# A minibinder against the F-bearing helix of an arthropod UBC core domain

A phenylalanine on a short stretch of helix was the most distinctive residue of the site on the target, a UBC core domain-containing protein from Arthropoda. Around it lay leucine, several polar and acidic side chains, and loops carrying methionine and histidine. All structures and outcomes described here came from a structural model and remain unverified by measurement.

Target sequence: MAAKDVVIPRNFVLLQELEDGQKGSADGCITWGPENDSDMSLSHWRAVIVGPAHTPYANHMYNVGVNCGHNYPDERPTVRFLSAIRLNGVNETTGAVDPNKYPALSRWQRHYTIKTVLMELRAAMAAVRGNARHGQQSRLATAFH

Starting binder, 63 residues: MNNFDYKNLTLADAKKDYGSYKRREGNKYYYQHTLRSGSIYRVIVEIDPKTQKAKSFDQRRIN

In silico complex, binder last:
């Protein structure tokens, strides 16, 4: 008997992620939600990552934009830090996350989620050891949506 | 602003976003899915027969 593949359509996948984001990660260090509650396409997301203790990122919260295009989840999202950060694979000027530096993006699979990507970013932050002396503050991006 | 503009939504777009419709009443197309949580979402798209694009859009949880 052939297994029946059930492909959940894009916007219902994103509605599941919306409900998941209301709970956030189990440890409370990552949250995500739609940037604009009235945008029914669910394409543009805003997340917050709490900087891990005992790293240069400690005592700060980092705003992250996640953009899920028309082909999501068959195609990976794009990701951009809106807060200034010095982290491998993140452009210091634009905040753009290089997908080739993060396996969840470079080897994207359709069952990965916004949470999956955010957790991998936070794990990369946690791997950098040091005190908050090297942490950075930035102006928030002018995303108004 | 990268807001979704439903005024350009076609039936092909709706199929990609919401899958196959469950019911059709004239130019109104009904889509529905039950999420893992048990939440049931209904989407109703009304297509303008002249432009073949949406002239109304409704997405809501119904339970």
């Amino acid at each position: 008997m052939a297994a029946k593949d059930v492909v959940i359509p894009r916007n219902f996948v994103l509605l599941q992620e919306l409900e998941d984001g209301q709970k956030g990660s189990a440890d409370g260090c990552i949250t995500w939600g739609p940037e604009n509650d009235s945008d029914m396409s669910l394409s543009h997301w805003r997340a917050v990552i709490v900087g891990p203790a005992h790293t240069p990122y400690a005592n700060h919260m980092y705003n992250v934009g996640v953009n899920c295009g028309h082909n999501y989840p068959d195609e990976r999202p794009t990701v951009r830090f809106l807060s200034a950060i010095r982290l491998n694979g993140v452009n210091e000027t634009t905040g753009a996350v290089d997908p080739n530096k993060y396996p969840a993006l470079s080897r994207w699979q359709r069952h990965y989620t916004i949470k999956t990507v955010l957790m991998e970013l936070r794990a990369a932050m946690a791997a950098v050891r040091g005190n908050a002396r090297h942490g950075q503050q930035s102006r928030l991006a002018t995303a108004f949506h | 602003m990268n807001n979704f503009d439903y005024k350009n939504l076609t039936l092909a777009d709706a199929k990609k976003d919401y899958g196959s419709y469950k019911r059709r009443e004239g130019n109104k197309y009904y889509y529905q899915h039950t999420l893992r949580s048990g939440s049931i979402y209904r989407v109703i798209v009304e297509i303008d027969p002249k432009t073949q694009k949406a002239k109304s859009f409704d997405q809501r949880r119904i339970n």

In the starting complex, the target's F12 was surrounded by binder Y18, H33, Y41 and V43. Binder L35 lay further along the same target helix, while R36, S37 and S39 engaged its polar end. Binder helix 2 reached the target's N11, H70 and N71, and strand 4 met its M40. Each mutant was made from, and compared with, the best design up to that point, termed the reference.

## The binder's sheet and nearby loops

The first mutant combined A14L+Y41L. Binder A14, in helix 2, had no lasting contact with the target, whereas Y41, in strand 3, rested against target F12 and L15. The predicted outcome was a large decline in binding. L41 still reached both residues, binder Y31 moved against F12, and R61 formed a salt bridge with target E19. However, binder L35 lost target L15, and S39 lost its hydrogen bond to E19. Leucine may have filled the space less well than a ring, although A14L could also have contributed.

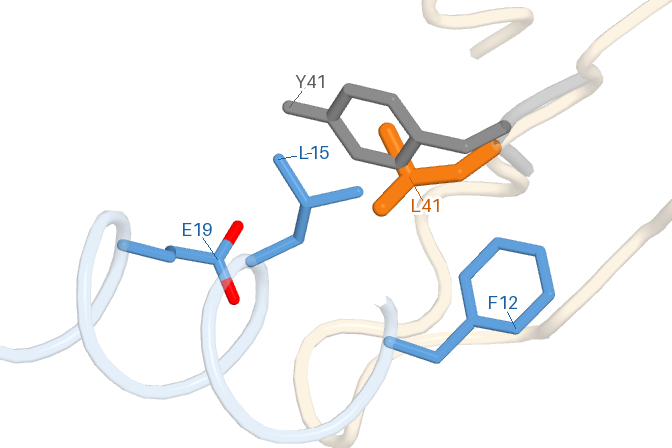
Binder Y41L beside target F12, L15 and E19, with the old side chain in gray, the new one in orange and target residues in blue. These views use one predicted model apiece and draw its polar contacts as dashes; the description keeps to bonds found in a majority of the models.

L35F altered a strand 2 leucine that lay across target L15, Q16 and E19. Carrying it, the binder was severely impaired in predicted binding. The model could no longer place the binder reliably, so no new contacts could be assigned. A rigid ring may have been too bulky for a spot that leucine fitted closely.

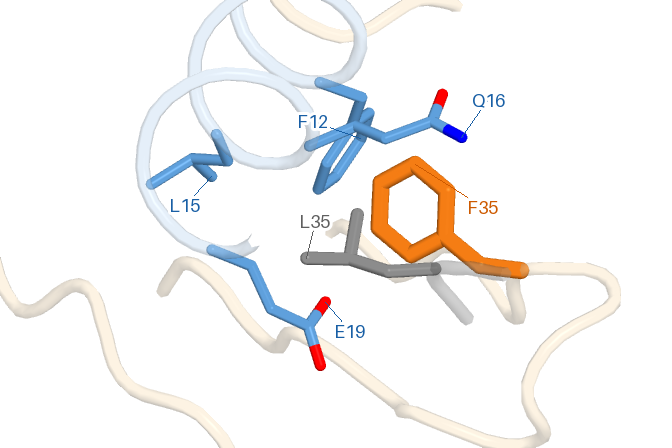
Binder L35F with target F12, L15, Q16 and E19.

G19Q added a side chain to a binder loop glycine that only grazed target P9. Due to this mutation, the modelled interaction was badly undermined, and the binding mode again became uncertain. Glycine permits tight approaches and backbone angles that other residues do not, and the loop may have depended on either.

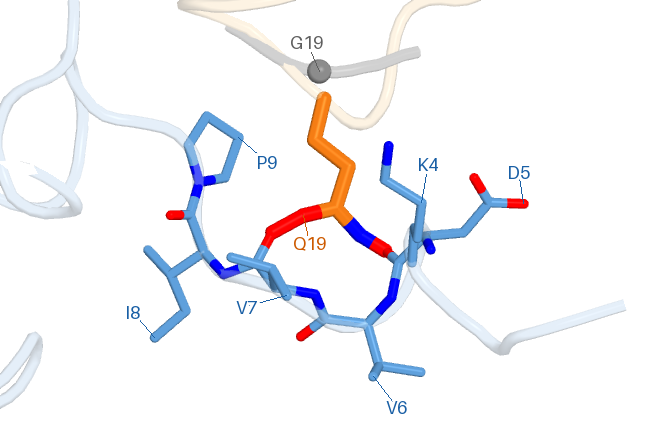
Binder G19Q beside the target segment from K4 to P9.

## The N-terminal region and the M40 edge

N2A was introduced near the binder's N terminus, at an asparagine with no persistent target contact. The result was a decline in predicted binding. A2 did not engage the target either, and the contacts offered no explanation.

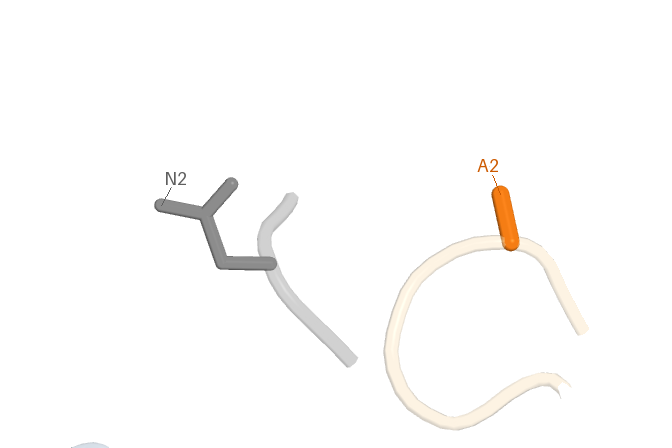
Binder N2A, with the old binder superposed on the new pose and no target residue near enough to draw.

F4E+K15Y changed both binder helices. F4, in helix 1, had leaned on target D39 and S41, while K15, in helix 2, had no regular partner on the target. With this pair, the binder was improved in predicted binding, and it became the reference. Neither E4 nor Y15 held a contact with the target. An aromatic ring beside aspartate and serine may have been worth little, or the helices may have settled more favorably, but the gain could not be assigned to either mutation.

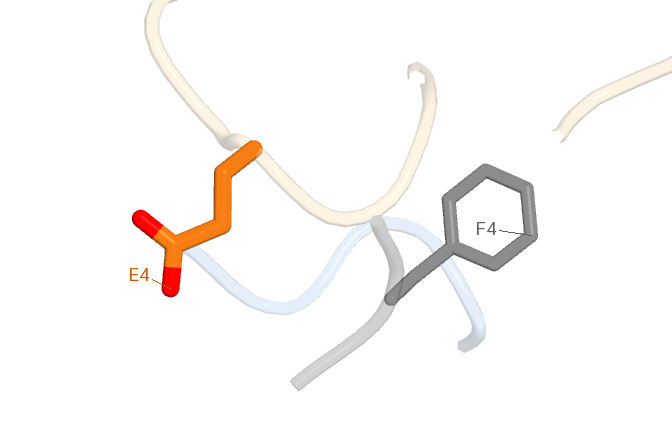
Binder F4E, with the old binder superposed on the new pose and no target residue within drawing range.

R36L+Y41F was then made from this reference. The binder's loop residue R36 had contacted target Q16, hydrogen-bonded to it through the backbone and formed a salt bridge with D20; Y41 had touched L15. The pair was predicted to weaken the interaction greatly. L36 retained both kinds of contact with Q16 but could not pair with D20. F41 met target F12, L15 and E19, and binder Q59 also reached L15. The lost charge pair was a plausible cause, but the tyrosine hydroxyl was removed at the same time, and the two effects were not separated.

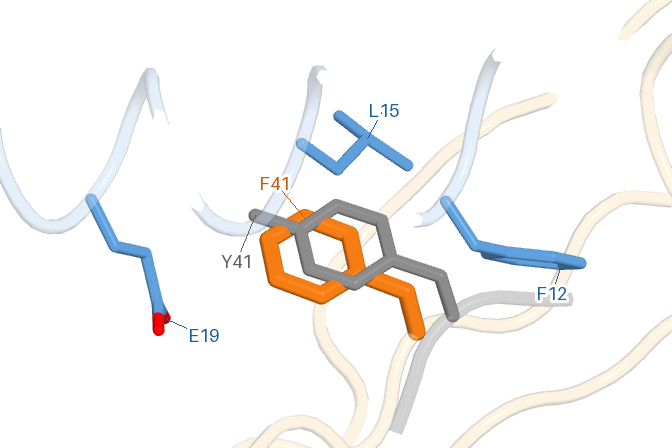
Binder Y41F with target F12, L15 and E19.

N2S placed a small polar residue at binder position 2, where asparagine still had no stable target contact. The computed outcome was essentially no change, and the mutation was not retained. S2 brushed target S38, and binder Q59 touched L15, without evident benefit. Since serine was tolerated and alanine had not been, a polar group may have suited this position, although the two were tested in different backgrounds.

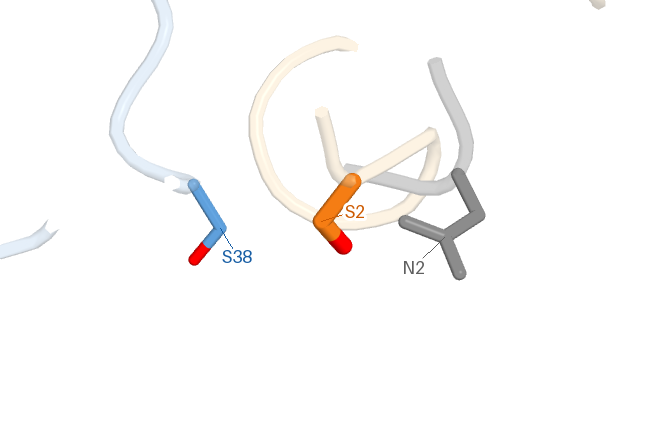
Binder N2S near target S38.

F57V reduced the size of a strand 4 residue that lay against target M40. Carrying it, the binder was improved in modelled binding and became the new reference. V57 kept the M40 contact, while nearby binder Q59 gained hydrogen bonds to target N11 and to the backbone of M40, along with a contact to L15. The smaller side chain probably gave Q59 room to reach these partners, and β-branched valine is also well suited to a strand.

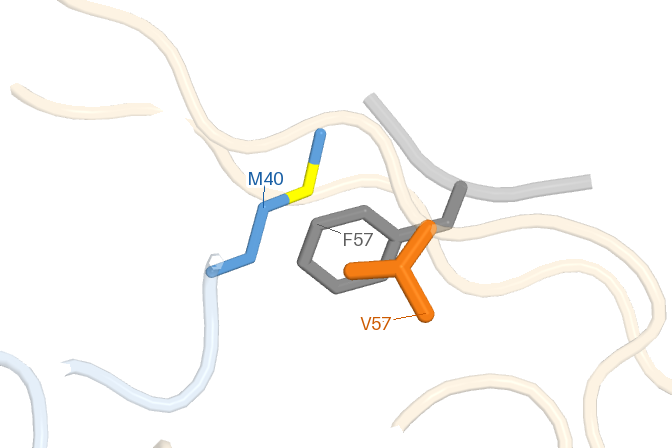
Binder F57V against target M40.

N2S was tested again with V57 present, the asparagine remaining free of lasting target contacts. The predicted interaction was undisturbed, and N2 was kept. This time the serine did not even hold the light contact with target S38, consistent with that contact having been incidental.

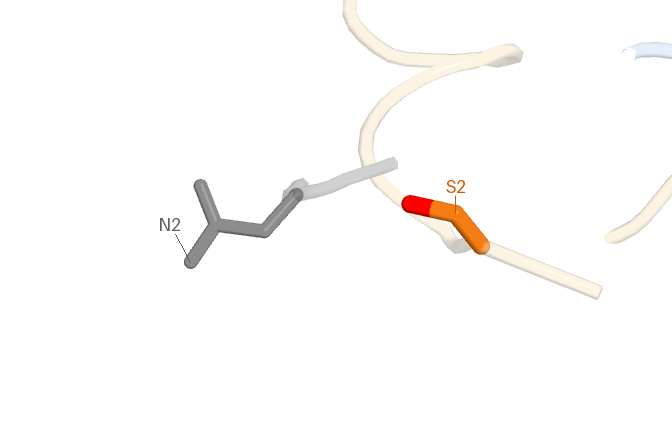
Binder N2S, with the old binder superposed on the new pose and no target residue close enough to show.

## The binder's periphery and helix 2

Y30F removed a hydroxyl from a binder strand 2 residue that did not engage the target. The outcome for predicted binding was no appreciable change, so the reference stood. F30 likewise stayed out of the interface, suggesting that the hydroxyl mattered little.

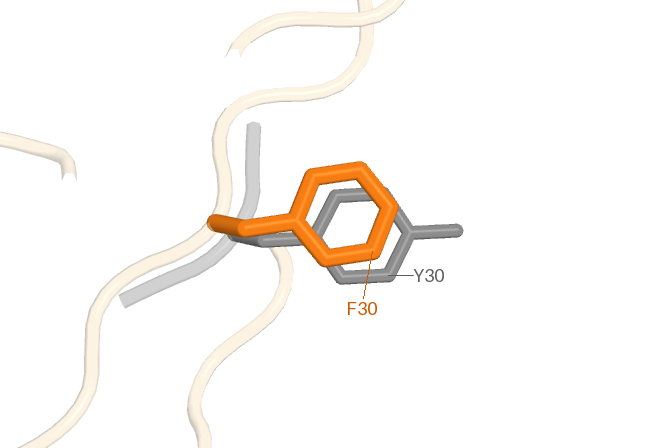
Binder Y30F, with no target residue near enough to draw.

Q52G removed the side chain of a binder loop residue that also lacked a regular target contact. This mutant was impaired in computed binding. G52 made no contact itself, but binder Y18 lost its hydrogen bond to target N11, and binder M1 settled against target M40. Added loop flexibility may have disturbed the interface from a distance, although that link was uncertain.

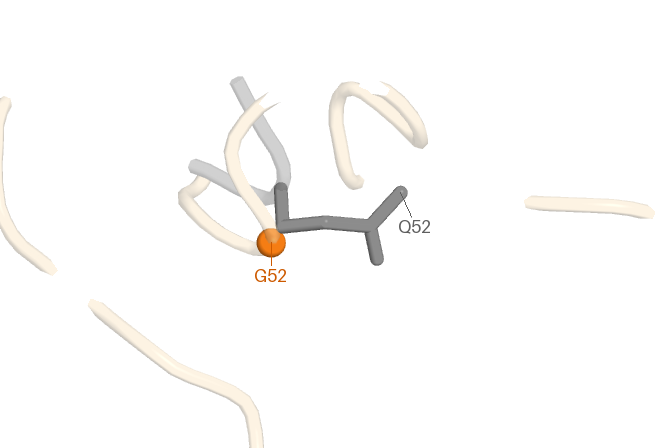
Binder Q52G, with no target residue within drawing range.

S20P+R23K changed a binder loop serine and a strand 1 arginine, neither in sustained contact with the target. The pair left the modelled interaction about as it was and was not carried forward. Neither new side chain reached the target, although binder D17 gained a backbone-to-backbone hydrogen bond with target R10. The loop apparently accommodated proline, and lysine preserved the positive charge.

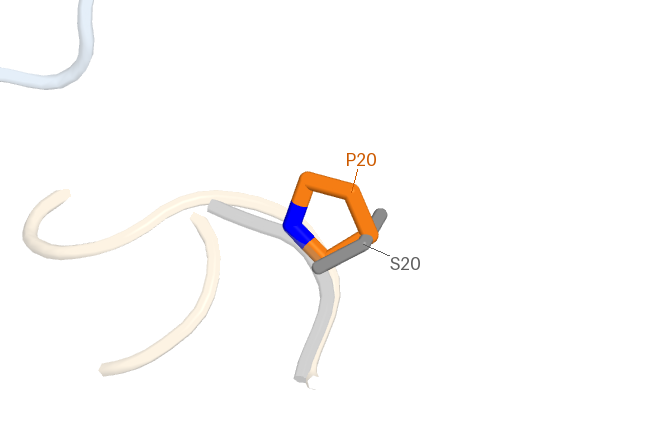
Binder S20P, with no target residue close enough to show.

Y18F+Q32E involved two binder residues near the central phenylalanine. Y18, in helix 2, had hydrogen-bonded to target N11 and rested against N11 and F12, while Q32, in strand 2, had only skimmed F12. Predicted binding declined. F18 still touched N11 but lost the hydrogen bond and the F12 contact, and E32 remained marginal. Binder Y6 also lost a hydrogen bond to N11, D17 no longer lay against that residue, and Q59 lost its bond to the M40 backbone. The Y18 hydroxyl may have organized this polar network, though an effect of the new charge at position 32 could not be excluded.

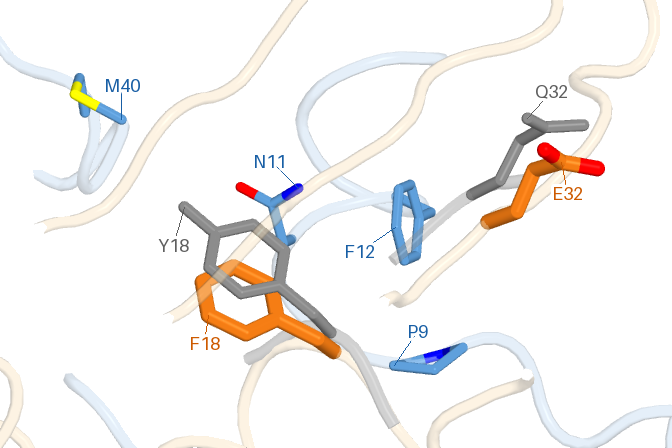
Binder Y18F+Q32E with target P9, N11, F12 and M40.

Y15K+V57F restored two starting residues. Binder Y15 had no persistent target contact, and V57 lay against target M40. Relative to the reference, this binder was impaired in predicted binding. K15 stayed off the target and F57 still met M40, but binder Q59 and Y6 lost their hydrogen bonds to target N11, and Y6 left S41. A new hydrogen bond from binder Y41 to target E19 did not compensate. This agreed with the earlier suggestion that a ring at position 57 hindered Q59, while leaving the contribution of Y15 unresolved.

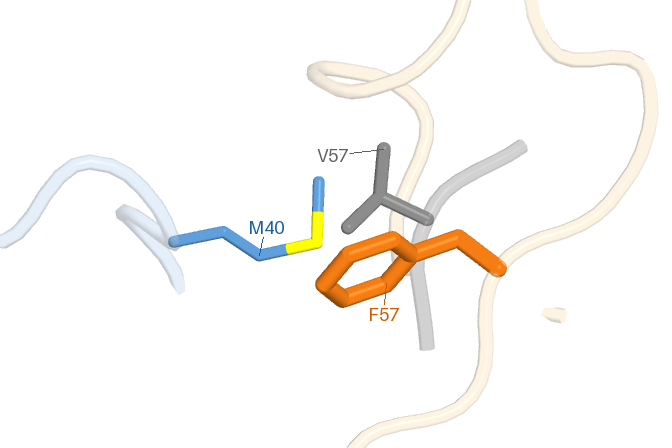
Binder V57F against target M40.

R23K was next made alone, at the binder strand 1 position that lay outside the interface. The computed interaction was undisturbed, and R23 was kept. K23 made no contact either. Together with the earlier double mutant, this suggested that S20P had also been roughly neutral.

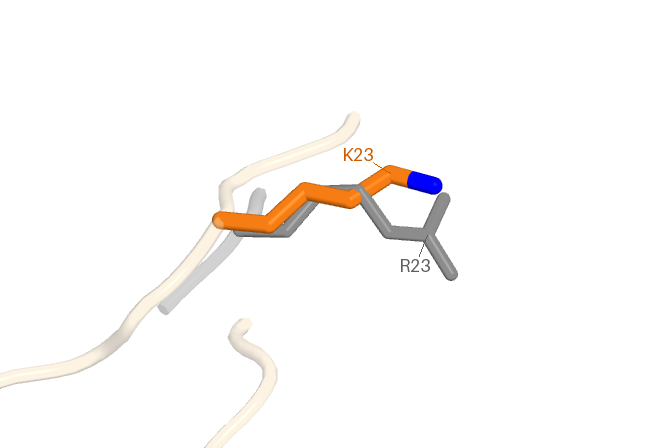
Binder R23K, with no target residue near enough to draw.

## The H70 loop and the target's helical face

K16F was introduced into binder helix 2, where the lysine had lain along target H70 and N71 and hydrogen-bonded to N71. The outcome was a steep decline in predicted binding. F16 touched target R10, H70 and N71 but offered no hydrogen bond, and the binder shifted on the target. Binder Y6 lost its interactions with N11 and S41, and D17 no longer lay against N11. A bulky nonpolar ring probably fitted this polar loop only by displacing the binder.

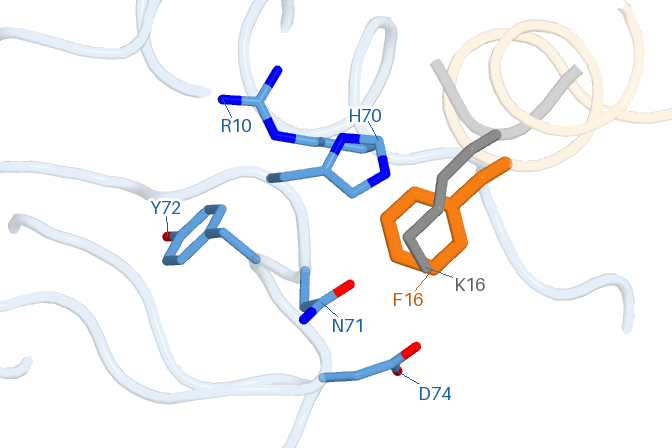
Binder K16F with target R10, H70, N71, Y72 and D74.

K16R replaced the same lysine, with its contacts to target H70 and N71, by another basic residue. Carrying it, the binder was improved in predicted binding and became the reference. R16 gave up N71 and instead lay against H70 and hydrogen-bonded to it. Arginine preserved the charge and flexibility that phenylalanine lacked, and its flat guanidinium group may have suited the histidine better than the lysine amine did.

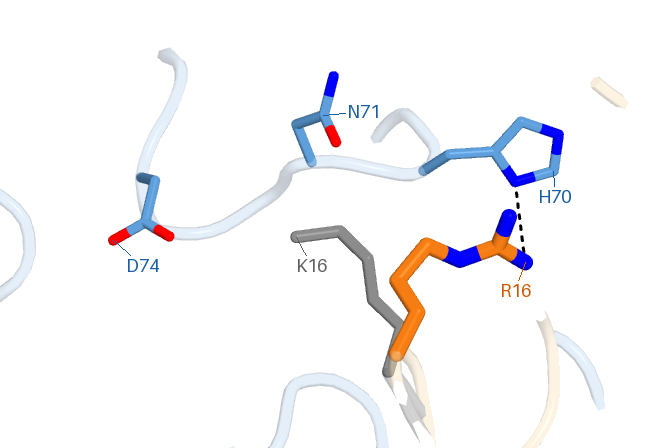
Binder K16R with target H70, N71 and D74.

R61N shortened a binder strand 4 arginine that made only glancing contact with target E19. The modelled interaction was essentially unaffected, and the mutation was not adopted. N61 did not reach the target, implying that the arginine had added little at a glutamate already served by binder S37 and S39.

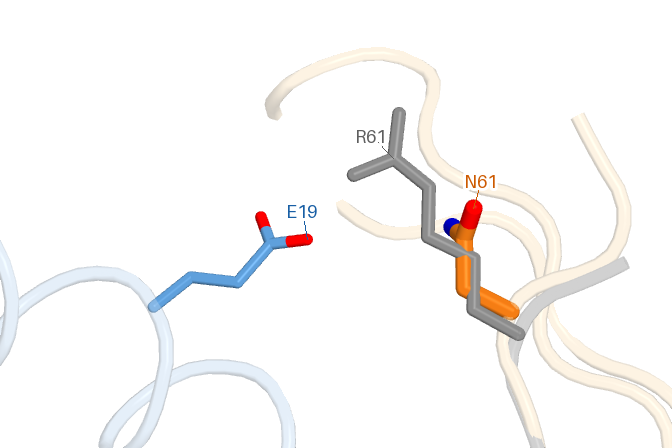
Binder R61N near target E19.

H33L+L35M changed neighboring side chains on binder strand 2. H33 had rested against target I8 and F12, and L35 against F12, L15, Q16 and E19. Predicted binding fell sharply, and the model found no dependable placement for the binder. Both new residues were hydrophobic, so shape or the polarity of histidine probably mattered more than hydrophobicity alone. Neither mutation was isolated, but the result was consistent with the sensitivity seen for L35F.

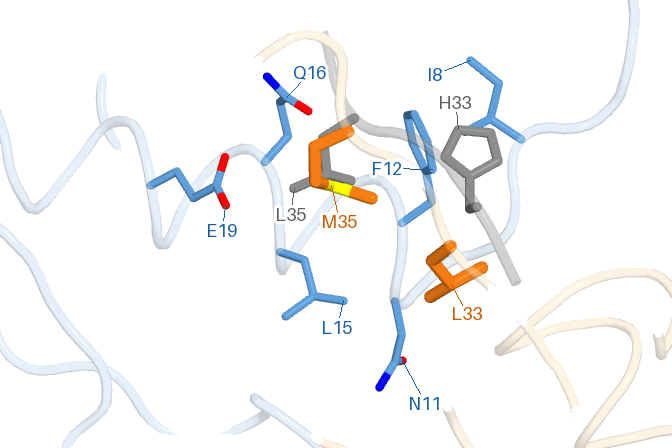
Binder H33L+L35M with target I8, N11, F12, L15, Q16 and E19.

## The interface as a whole

The best design carried F4E+K15Y+K16R+F57V. Its predicted binding was far better than that of the starting binder, and its interface was modelled with confidence.

Final binder sequence: MNNEDYKNLTLADAYRDYGSYKRREGNKYYYQHTLRSGSIYRVIVEIDPKTQKAKSVDQRRIN

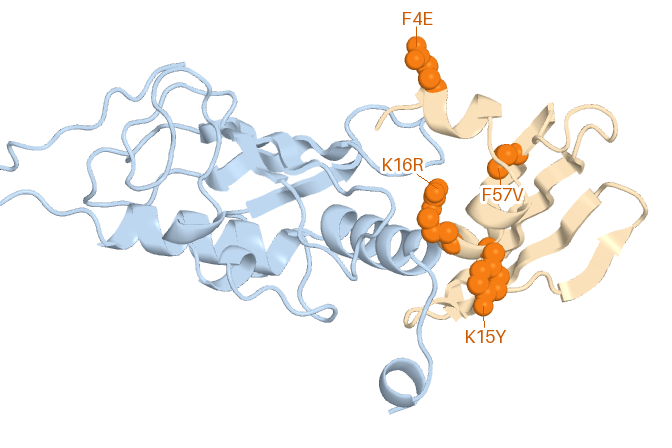
The final complex, with the target in pale blue, the binder in pale orange and the side chains that differ from the start as orange spheres.

The predictions favored a closely fitted cover for the target's F12 and L15, made from binder Y18, H33, L35, Y41 and V43, with leucine at position 35 and glycine at the adjacent loop position 19. At the acidic end of the target helix, the favored designs kept R36 paired with D20 and the hydroxyls of S37 and S39 directed at E19. Target N11 was best served by hydrogen bonds from binder Y6, Y18, Q59 and the D17 backbone. Beside target M40, the model preferred valine to phenylalanine at binder position 57, and at the H70 loop it preferred a long, basic hydrogen-bond donor at position 16, arginine above lysine.

The predictions disfavored aromatic bulk at binder positions 16, 35 and 57, glutamine at 19, and, away from the interface, alanine at 2 and glycine at 52. They also argued against replacing Y18, H33, R36 or Y41, although these were only changed as parts of pairs. Peripheral positions 20, 23, 30 and 61 tolerated the substitutions tried but offered no predicted gain.